Editing a Helical Minibinder Against Ankyrin Repeat Protein RF_0381

The binder covers a largely hydrophobic, helical surface of ankyrin repeat protein RF_0381 from Solanaceae, together with the loops that border it. It is a 70-residue minibinder that meets this surface with two helices. All structures and binding effects described here come from computation rather than experiment.

Target sequence: MPMDKLLYVAAKEGNMEVLEQYKDKFATELTPYNNTVLHVAAQHDGFNRPKSPIGFLDMAGPNLFFSLNCNGDTFIHVAARNGNLEIIKAFINYTKNCGGLGIVRDIEADIQKLLSITNNDGNTALHEAVMHGRRSDDMVELLVKEDAAFSHPPNKAGKSPLYLAVERGDNVSVELILNNCASPSYAGPIGATALHAVVMHPFPTTVYNDSCA

Starting binder sequence: DEDEEFEEFEREFEKKIYILKRLQKRMLKEAKKNATESEIKEIIKEIGEIVKNVLRVLGKQFNEYIYKSR

Predicted starting complex, target first:
Amino acid sequence: MPMDKLLYVAAKEGNMEVLEQYKDKFATELTPYNNTVLHVAAQHDGFNRPKSPIGFLDMAGPNLFFSLNCNGDTFIHVAARNGNLEIIKAFINYTKNCGGLGIVRDIEADIQKLLSITNNDGNTALHEAVMHGRRSDDMVELLVKEDAAFSHPPNKAGKSPLYLAVERGDNVSVELILNNCASPSYAGPIGATALHAVVMHPFPTTVYNDSCA
Amino acid sequence: DEDEEFEEFEREFEKKIYILKRLQKRMLKEAKKNATESEIKEIIKEIGEIVKNVLRVLGKQFNEYIYKSR
């Protein structure tokens, strides 16, 4: 059955009053794409300032943090793809400040585990942030600083986030990855590297051989 | 305006050179920390050949632009 429409709209708009009424159903109320309410919130901007997603994250709990939709996305993939910086910031802050004794055994490891999960395309959240561009500089910075030790290996197309940033000519993201990632992957498709990607971004006027005739 | 187009091309060319050198420097720095002496020599050679080929392609792209803009 599709997700209840009132619940979907509440997640989209950040309506805490309605969300609280449905809290016992978060795990079972799924969209046809298997998005939870947390995926829906991550896709939209209903929890942008002045609203805070902290109360919602507390109600969602760990079971939803690791839930995967039909593309294998966690909510962090969806947030990174859509440039929803606030929900990721709130999540990191929530997990670091979980408040109760006995909660914090490996919370930093759990954050790093979430950031390393690959979806069905082999993408981490950092891949999604680089590929989709919107507000990507702040998102890239947040993701690389939160897990500086993770290399972010190539996706199923053989492309690391660093390769993608170079290939796209996104020099700010290149610098952010190089400055903040301890040992970034340089891998590209078929044995290529980020060095090779330098020639893939076309010059502004002509060397680009487009398929337009 | 041809002067503005050439200045933009020149800036983009310089950015590509900068990024290439930035990547090379970082890859060599990591190799020196994590590899044996023989592995470092092999890595330096491998990276050097890639950089040389990339510079050749960039130079060809630059020369093609200059030729076409005349």
């Amino acid at each position: 059955m599709p997700m209840d429409k009132l619940l979907y709209v509440a997640a989209k708009e950040g309506n805490m009053e309605v969300l609280e009424q449905y809290k016992d159903k978060f795990a079972t109320e799924l969209t046809p794409y298997n998005n939870t309410v947390l995926h829906v919130a991550a896709q939209h901007d209903g929890f942008n300032r002045p609203k805070s997603p902290i109360g919602f994250l507390d109600m969602a709990g760990p079971n939803l943090f690791f839930s995967l939709n039909c593309n294998g996305d966690t909510f962090i993939h969806v947030a990174a793809r859509n440039g929803n910086l606030e929900i990721i910031k709130a999540f990191i802050n929530y997990t670091k400040n979980c408040g109760g004794l006995g909660i914090v055994r490996d919370i930093e490891a759990d954050i790093q585990k979430l950031l390393s999960i690959t979806n069905n395309d082999g993408n981490t959240a950092l891949h999604e942030a680089v590929m989709h561009g919107r507000r990507s500089d702040d998102m890239v910075e947040l993701l690389v600083k939160e897990d500086a030790a993770f290399s972010h290996p190539p996706n199923k197309a053989g492309k690391s986030p660093l390769y993608l940033a170079v290939e796209r000519g996104d020099n700010v993201s290149v610098e952010l990855i190089l400055n903040n990632c301890a040992s970034p992957s340089y891998a590209g498709p078929i044995g290529a590297t980020a060095l090779h990607a330098v020639v893939m971004h076309p010059f502004p006027t002509t060397v680009y051989n487009d398929s337009c005739a | 305006d041809e002067d503005e187009e050439f200045e933009e091309f020149e800036r983009e060319f310089e950015k590509k050179i900068y990024i290439l050198k930035r990547l090379q420097k970082r890859m060599l720095k990591e190799a020196k920390k994590n590899a044996t002496e023989s592995e470092i020599k092999e890595i330096i050679k491998e990276i050097g050949e890639i950089v040389k080929n990339v510079l050749r392609v960039l130079g060809k792209q630059f020369n093609e632009y200059i030729y076409k803009s005349r």

Target residues Leu162, Val166, Val174, Leu178, Ala194, Leu195, Val198 and Val199 form the hydrophobic patch. Glu175, Asn179 and the loop from Cys181 to Tyr186 offer polar groups, while a second loop presents Phe203 and Pro204. Throughout, residues numbered up to 70 belong to the binder and those above 160 to the target. Each mutant is made from, and compared with, the current lead, initially the starting design.

1. I19L+R22K. Binder Ile19 rests against target Val166, Asn171 and Val174, while Arg22 forms a salt bridge with Glu175, touches Leu178 and hydrogen-bonds to Asn179. Predicted binding is greatly reduced, and the edits are dropped. Leu19 keeps Val174 but trades its other partners for Val198. Lys22 preserves the salt bridge without the Asn179 bond, and binder Tyr18 loses its bond to Glu175. Lysine may be unable to reproduce arginine's wider hydrogen-bond network, although either edit could be responsible.

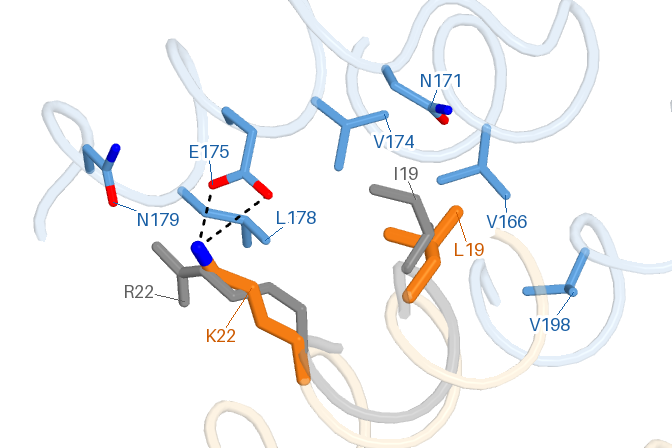
I19L+R22K near target Val174, Glu175, Asn179 and Val198, with old side chains in gray, new ones in orange and target residues in blue. Throughout, dashed lines are the polar contacts of just the one model drawn; some don't hold up in repeat predictions, and the text doesn't count them.

2. E5D+L20M+L58F. Glu5 has no steady partner, Leu20 contacts target Leu195 and Val198, and Leu58 covers Val198 and Val199. The combination is predicted to be strongly deleterious and is not kept. Asp5 only grazes the target, Met20 retains just Leu195, and Phe58 meets the same valines as before. Binder Val54 also leaves Val198, suggesting that the new shapes fit less snugly around this valine.

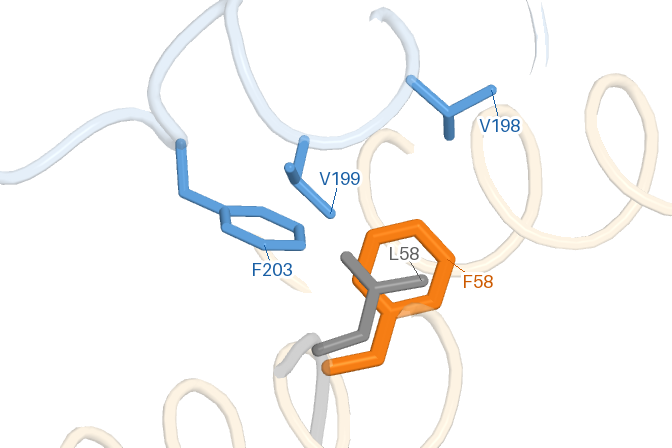
L58F beside target Val198, Val199 and Phe203.

3. E8D+E12I+E30Y. Glu8 touches target Pro204, Glu12 lies against Phe203 and Pro204, and Glu30 hydrogen-bonds to Tyr186. Predicted affinity is lower, so the lead stands. The shorter Asp8 no longer reaches the target, Ile12 keeps the existing contacts, and Tyr30 rests on Ser183 without bonding to Tyr186. Lost contacts at both ends of the interface may contribute.

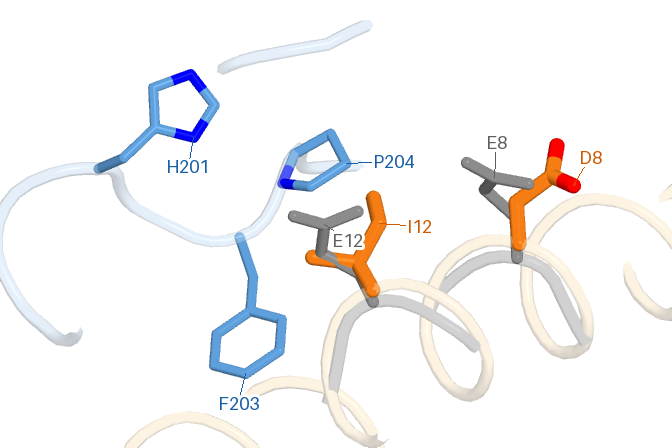
E12I and E8D near target His201, Phe203 and Pro204.

4. E5L+N34E+Y65A. Glu5 and Asn34 make no lasting target contact, and Tyr65 brushes target Thr205 and Thr206. This mutant is expected to enhance affinity and becomes the current lead, with all three edits carried forward. Leu5 and Glu34 remain unengaged, but Ala65 and binder Phe62 now meet Phe203. Gln61 gains a hydrogen bond to the Val199 backbone, and Phe9 shifts from Phe203 to Pro204. Removing the bulky tyrosine plausibly lets the second helix settle closer, though that edit is not tested alone.

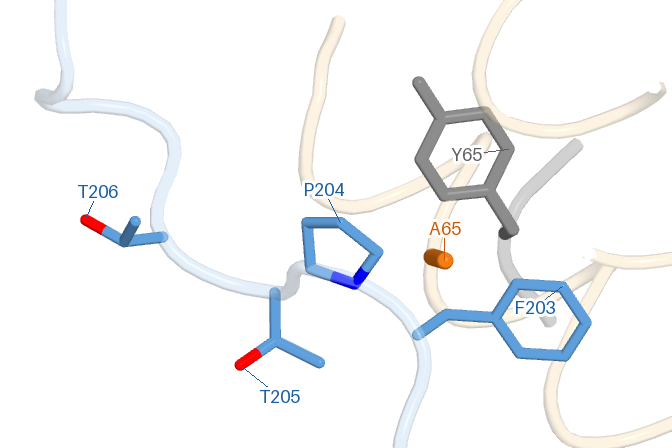
Y65A beside target Phe203, Pro204, Thr205 and Thr206.

5. L23W+I50L. Leu23 sits among target Leu162, Leu178, Tyr186, Ala194 and Leu195, while Ile50 contacts Leu195 and His196. The result is a large predicted loss, and both edits are discarded. The mutant cannot be placed reliably on the target, so its contacts are unknown. Tryptophan is probably too large for the pocket that leucine fills.

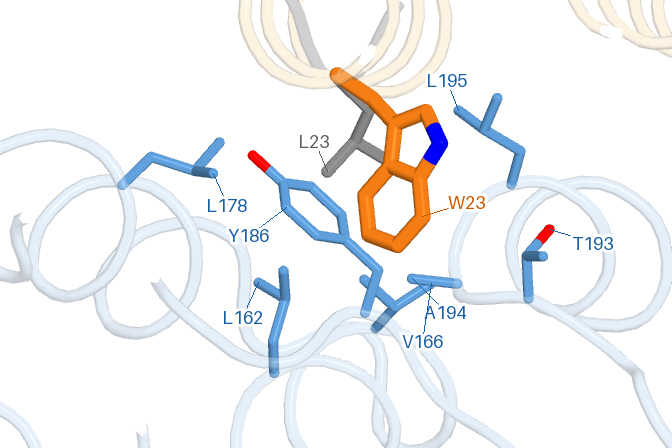
L23W among target Leu162, Leu178, Tyr186, Ala194 and Leu195.

6. L23F+R26Y+F62I. Leu23 occupies that same pocket, and Phe62 touches target Phe203. Arg26 contacts Pro204's counterpart in the other loop, Pro184, and hydrogen-bonds to the backbone of Leu178, Cys181 and Ala182. Predicted affinity is far lower, and the lead is retained. No dependable binding mode emerges. A ring at position 23 may again crowd the pocket, and tyrosine cannot donate to several backbone carbonyls at once as arginine can.

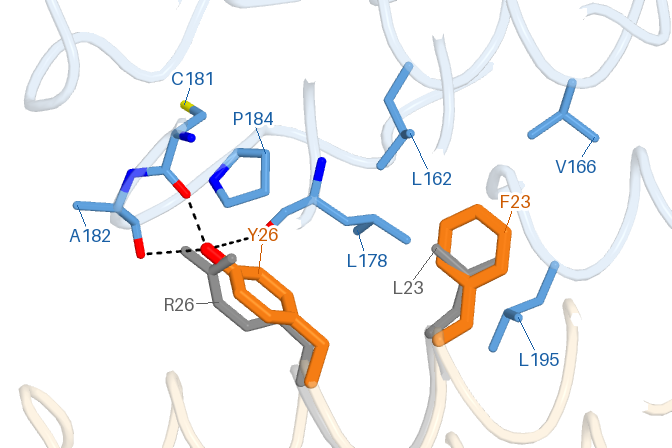
L23F and R26Y near target Leu162, Leu178, Cys181, Ala182 and Leu195.

7. Y18F+I19Y+I50W. Tyr18 hydrogen-bonds to target Glu175, Ile19 touches Asn171 and Val174, and Ile50 lies against Leu195 and His196. These edits are expected to reduce affinity sharply and are set aside. The arrangement of the complex becomes uncertain. Phe18 lacks the bonding hydroxyl, and large rings at positions 19 and 50 may hold the helices away from the surface.

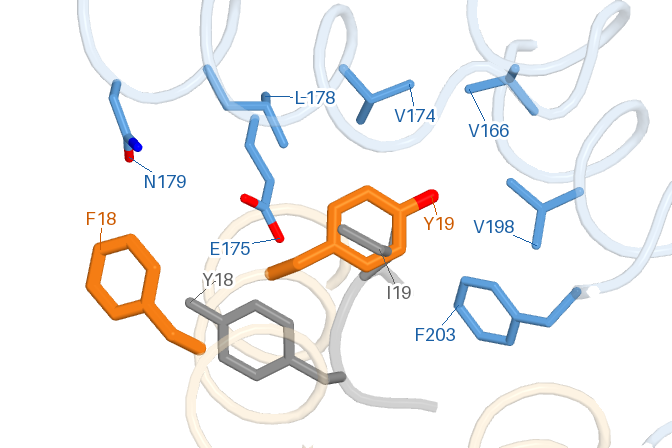
I19Y and Y18F near target Val166, Val174 and Glu175.

8. K16M+R26Q+E30Y. Lys16 runs past target Val198 and Phe203 to bond with the His201 backbone. Arg26 binds the backbone of Leu178, Cys181 and Ala182, and Glu30 bonds to Tyr186. Predicted binding is much reduced, leaving the lead in place. There is no trustworthy structure to inspect. Methionine lacks lysine's amino group and glutamine lacks arginine's reach and charge, so both backbone attachments are probably compromised.

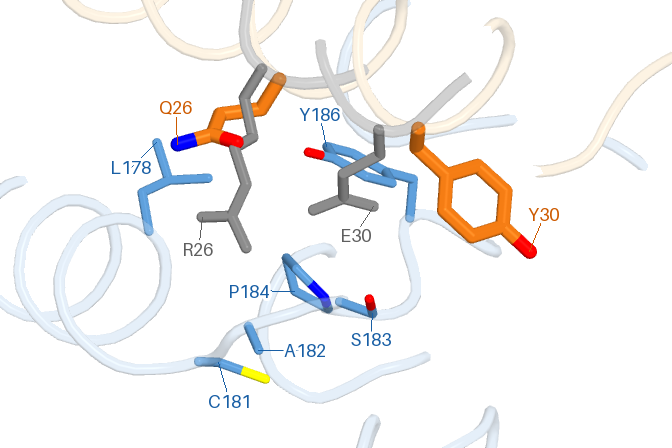
R26Q and E30Y near target Leu178, Cys181, Ala182 and Tyr186.

9. Y18K+I19L+E30Q. Tyr18 bonds to target Glu175, Ile19 contacts Asn171 and Val174, and Glu30 bonds to Tyr186. The set is predicted to be neutral and is not adopted. Lys18 finds no steady partner, and Leu19 moves to Val198. Gln30 touches Ser183 and bonds to the Pro184 backbone, while binder Glu34 gains a bond to Ser183. These gains may offset the losses. Because I19L is tolerated here, R22K becomes the likelier cause of the predicted loss in mutant 1, although the backgrounds differ.

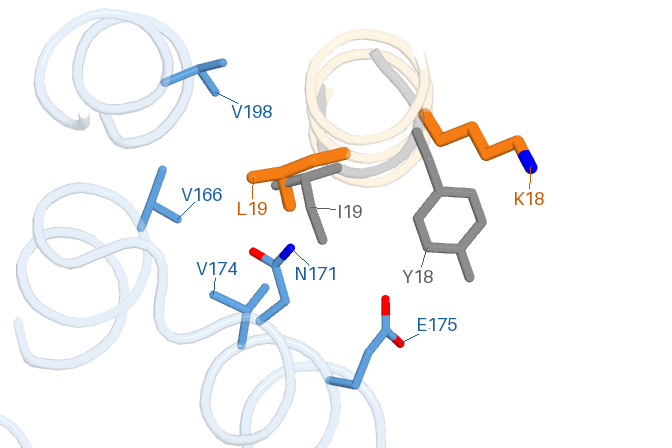
I19L and Y18K near target Asn171, Val174, Glu175 and Val198.

10. E30G+F62Y. Glu30 hydrogen-bonds to target Tyr186, and Phe62 lies against Phe203. Predicted binding is essentially unchanged, as is the lead. Gly30 makes no steady contact and binder Leu23 loses touch with Tyr186, while Tyr62 preserves the aromatic pairing. The glutamate's bond apparently adds little, which also makes its loss a weak explanation for mutant 3.

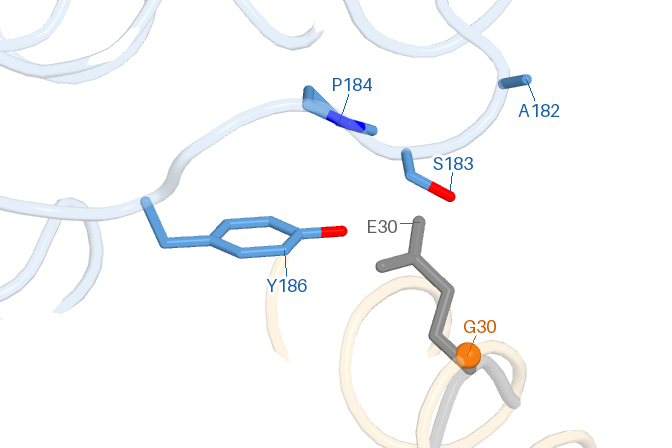
E30G beside target Ser183, Pro184 and Tyr186.

11. Q24F+I50V+F62P. Gln24 skims target Leu195, Ile50 contacts Leu195 and His196, and Phe62 meets Phe203. A large predicted loss follows, and none of the edits is kept. The binder's position can no longer be assigned with confidence. Proline at 62 is a natural suspect because it removes the aromatic contact and tends to break helices, but the other edits may contribute.

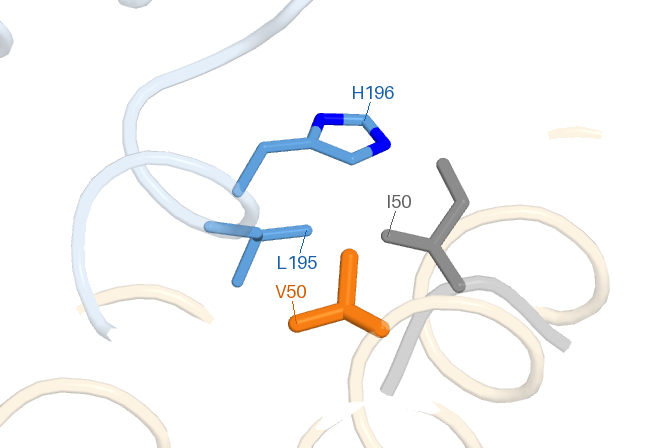
I50V near target Leu195 and His196, with the mutant superimposed on the current lead's pose.

12. R22D+E30Q. Arg22 engages target Glu175, Leu178 and Asn179, and Glu30 bonds to Tyr186. The pair is predicted to be deleterious, and the lead stays. Asp22 puts a negative charge beside Glu175, probably replacing attraction with repulsion. Gln30 touches Ser183, while binder Arg26 exchanges its Cys181 and Ala182 bonds for one to Asn179. The contacts do not explain why this charge reversal fares less badly than the conservative edits of mutant 1.

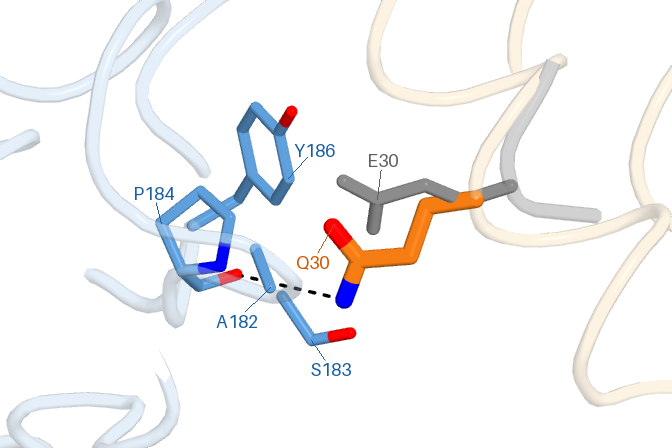
E30Q beside target Ala182, Ser183, Pro184 and Tyr186.

13. F9M+F13M+L58Y. Phe9 contacts target Pro204, Phe13 contacts Phe203, and Leu58 covers Val198 and Val199. Predicted affinity is much lower, so the edits go no further. Both methionines keep their predecessors' partners, but Tyr58 leaves the valines for Phe203. As in mutant 2, a ring at position 58 may fit poorly, and flexible methionines may support the interface less well than phenylalanines.

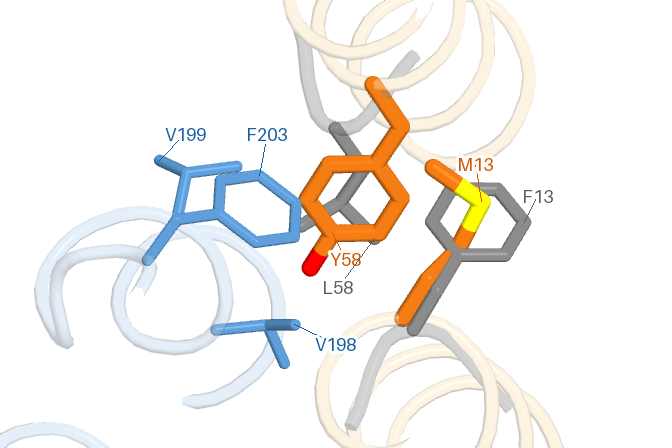
L58Y and F13M near target Val198, Val199 and Phe203.

14. E30Q+I50T. Glu30 bonds to target Tyr186, and Ile50 rests on Leu195 and His196. Predicted binding is improved, and this mutant becomes the current lead with both edits. Gln30 lies against Ser183 and Tyr186 and hydrogen-bonds to both Tyr186 and the Pro184 backbone. Thr50 keeps isoleucine's partners, while binder Glu34 bonds to Ser183 and Glu8 touches Pro204. An amide can donate as well as accept hydrogen bonds, which probably suits this loop. However, E30Q brings no net predicted gain in mutants 9 and 12, so its effect may depend on the accompanying edits.

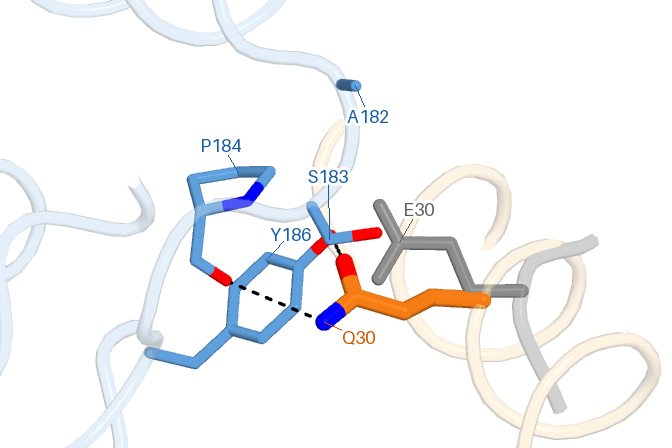
E30Q at the target loop containing Ala182, Ser183, Pro184 and Tyr186.

15. Q30T+I47M+L58M. Gln30 engages target Ser183, Pro184 and Tyr186, Ile47 grazes Leu195, and Leu58 covers Val198 and Val199. The mutant is expected to reduce affinity greatly and is not retained. Thr30 makes only glancing contact with Tyr186, and the bond from binder Glu34 to Ser183 disappears. Met47 remains marginal, and Met58 merely brushes the valines and Phe203. Since even glycine is tolerated at position 30 in mutant 10, looser packing at 58 may be an important part of the cause.

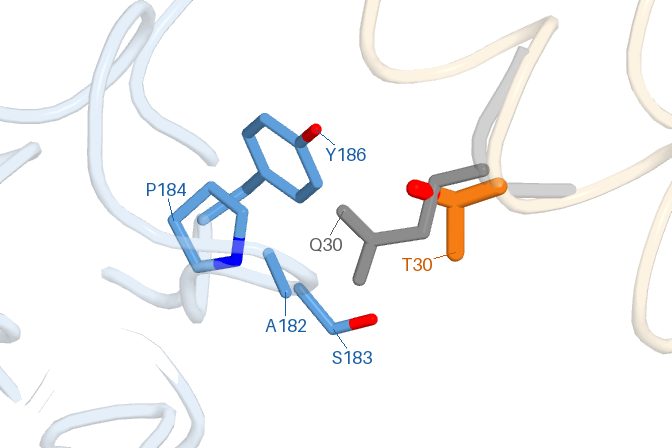
Q30T beside target Ser183, Pro184 and Tyr186.

16. K16L+R26I+Q30M. Lys16 bonds to the target His201 backbone, Arg26 to the backbone of Leu178, Cys181 and Ala182, and Gln30 to Pro184 and Tyr186. The edits are predicted to be strongly deleterious and are dropped. No reliable complex is obtained. Hydrophobic side chains cannot replace these hydrogen bonds and would probably leave polar groups on the target without partners.

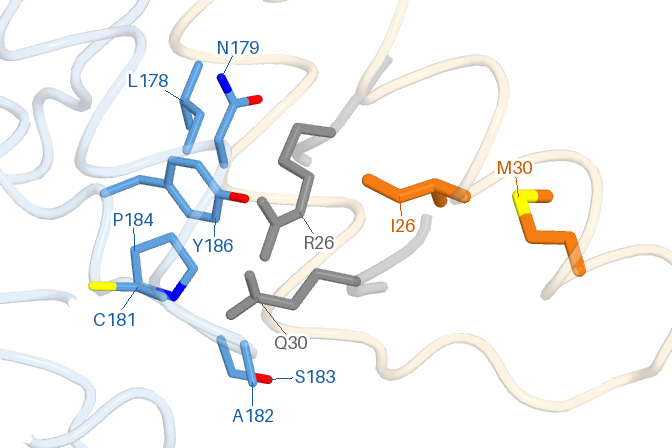
R26I and Q30M near target Leu178, Cys181, Ala182, Pro184 and Tyr186, with the mutant superimposed on the current lead's pose.

The best design overall is mutant 14, which carries E5L+E30Q+N34E+I50T+Y65A. Its interface is modelled with confidence, and its predicted affinity is higher than that of the starting design.

Final binder sequence: DEDELFEEFEREFEKKIYILKRLQKRMLKQAKKEATESEIKEIIKEIGETVKNVLRVLGKQFNEAIYKSR

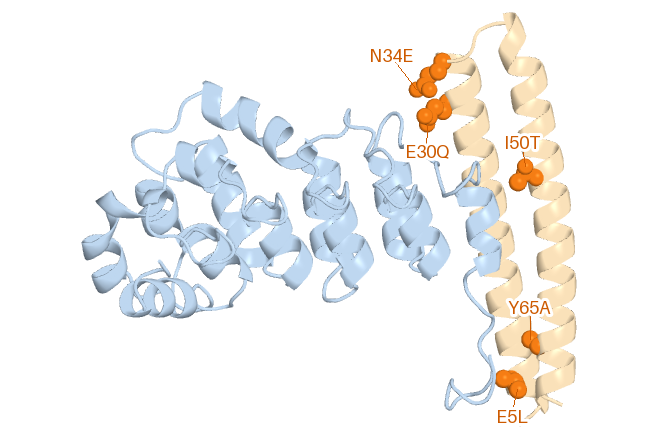
The whole final complex, with the target in pale blue, the binder in pale orange and side chains that differ from the start as orange spheres.

Because every mutant combines edits, the lessons for single positions remain inferences. On the central hydrophobic patch, the predictions favor moderately sized aliphatic side chains: Leu23 in the pocket by target Leu162, Leu178 and Leu195, Leu20 against Leu195 and Val198, and Leu58 over Val198 and Val199. Isoleucine or leucine can serve at 19, and threonine fits at 50. Around target Phe203 and Pro204, they favor aromatic residues at 9, 13 and 62, with a small one at 65.

At the rim, the predictions favor long polar side chains: Lys16 for the His201 backbone, Arg22 for Glu175 and Asn179, Arg26 for the backbone of Leu178, Cys181 and Ala182, and Gln30 with Glu34 for the loop from Ser183 to Tyr186. They argue against aromatic rings at 19, 23, 50 and 58, a negative charge beside Glu175, proline within the second helix, and giving up the hydrogen-bond donors at 16 and 26.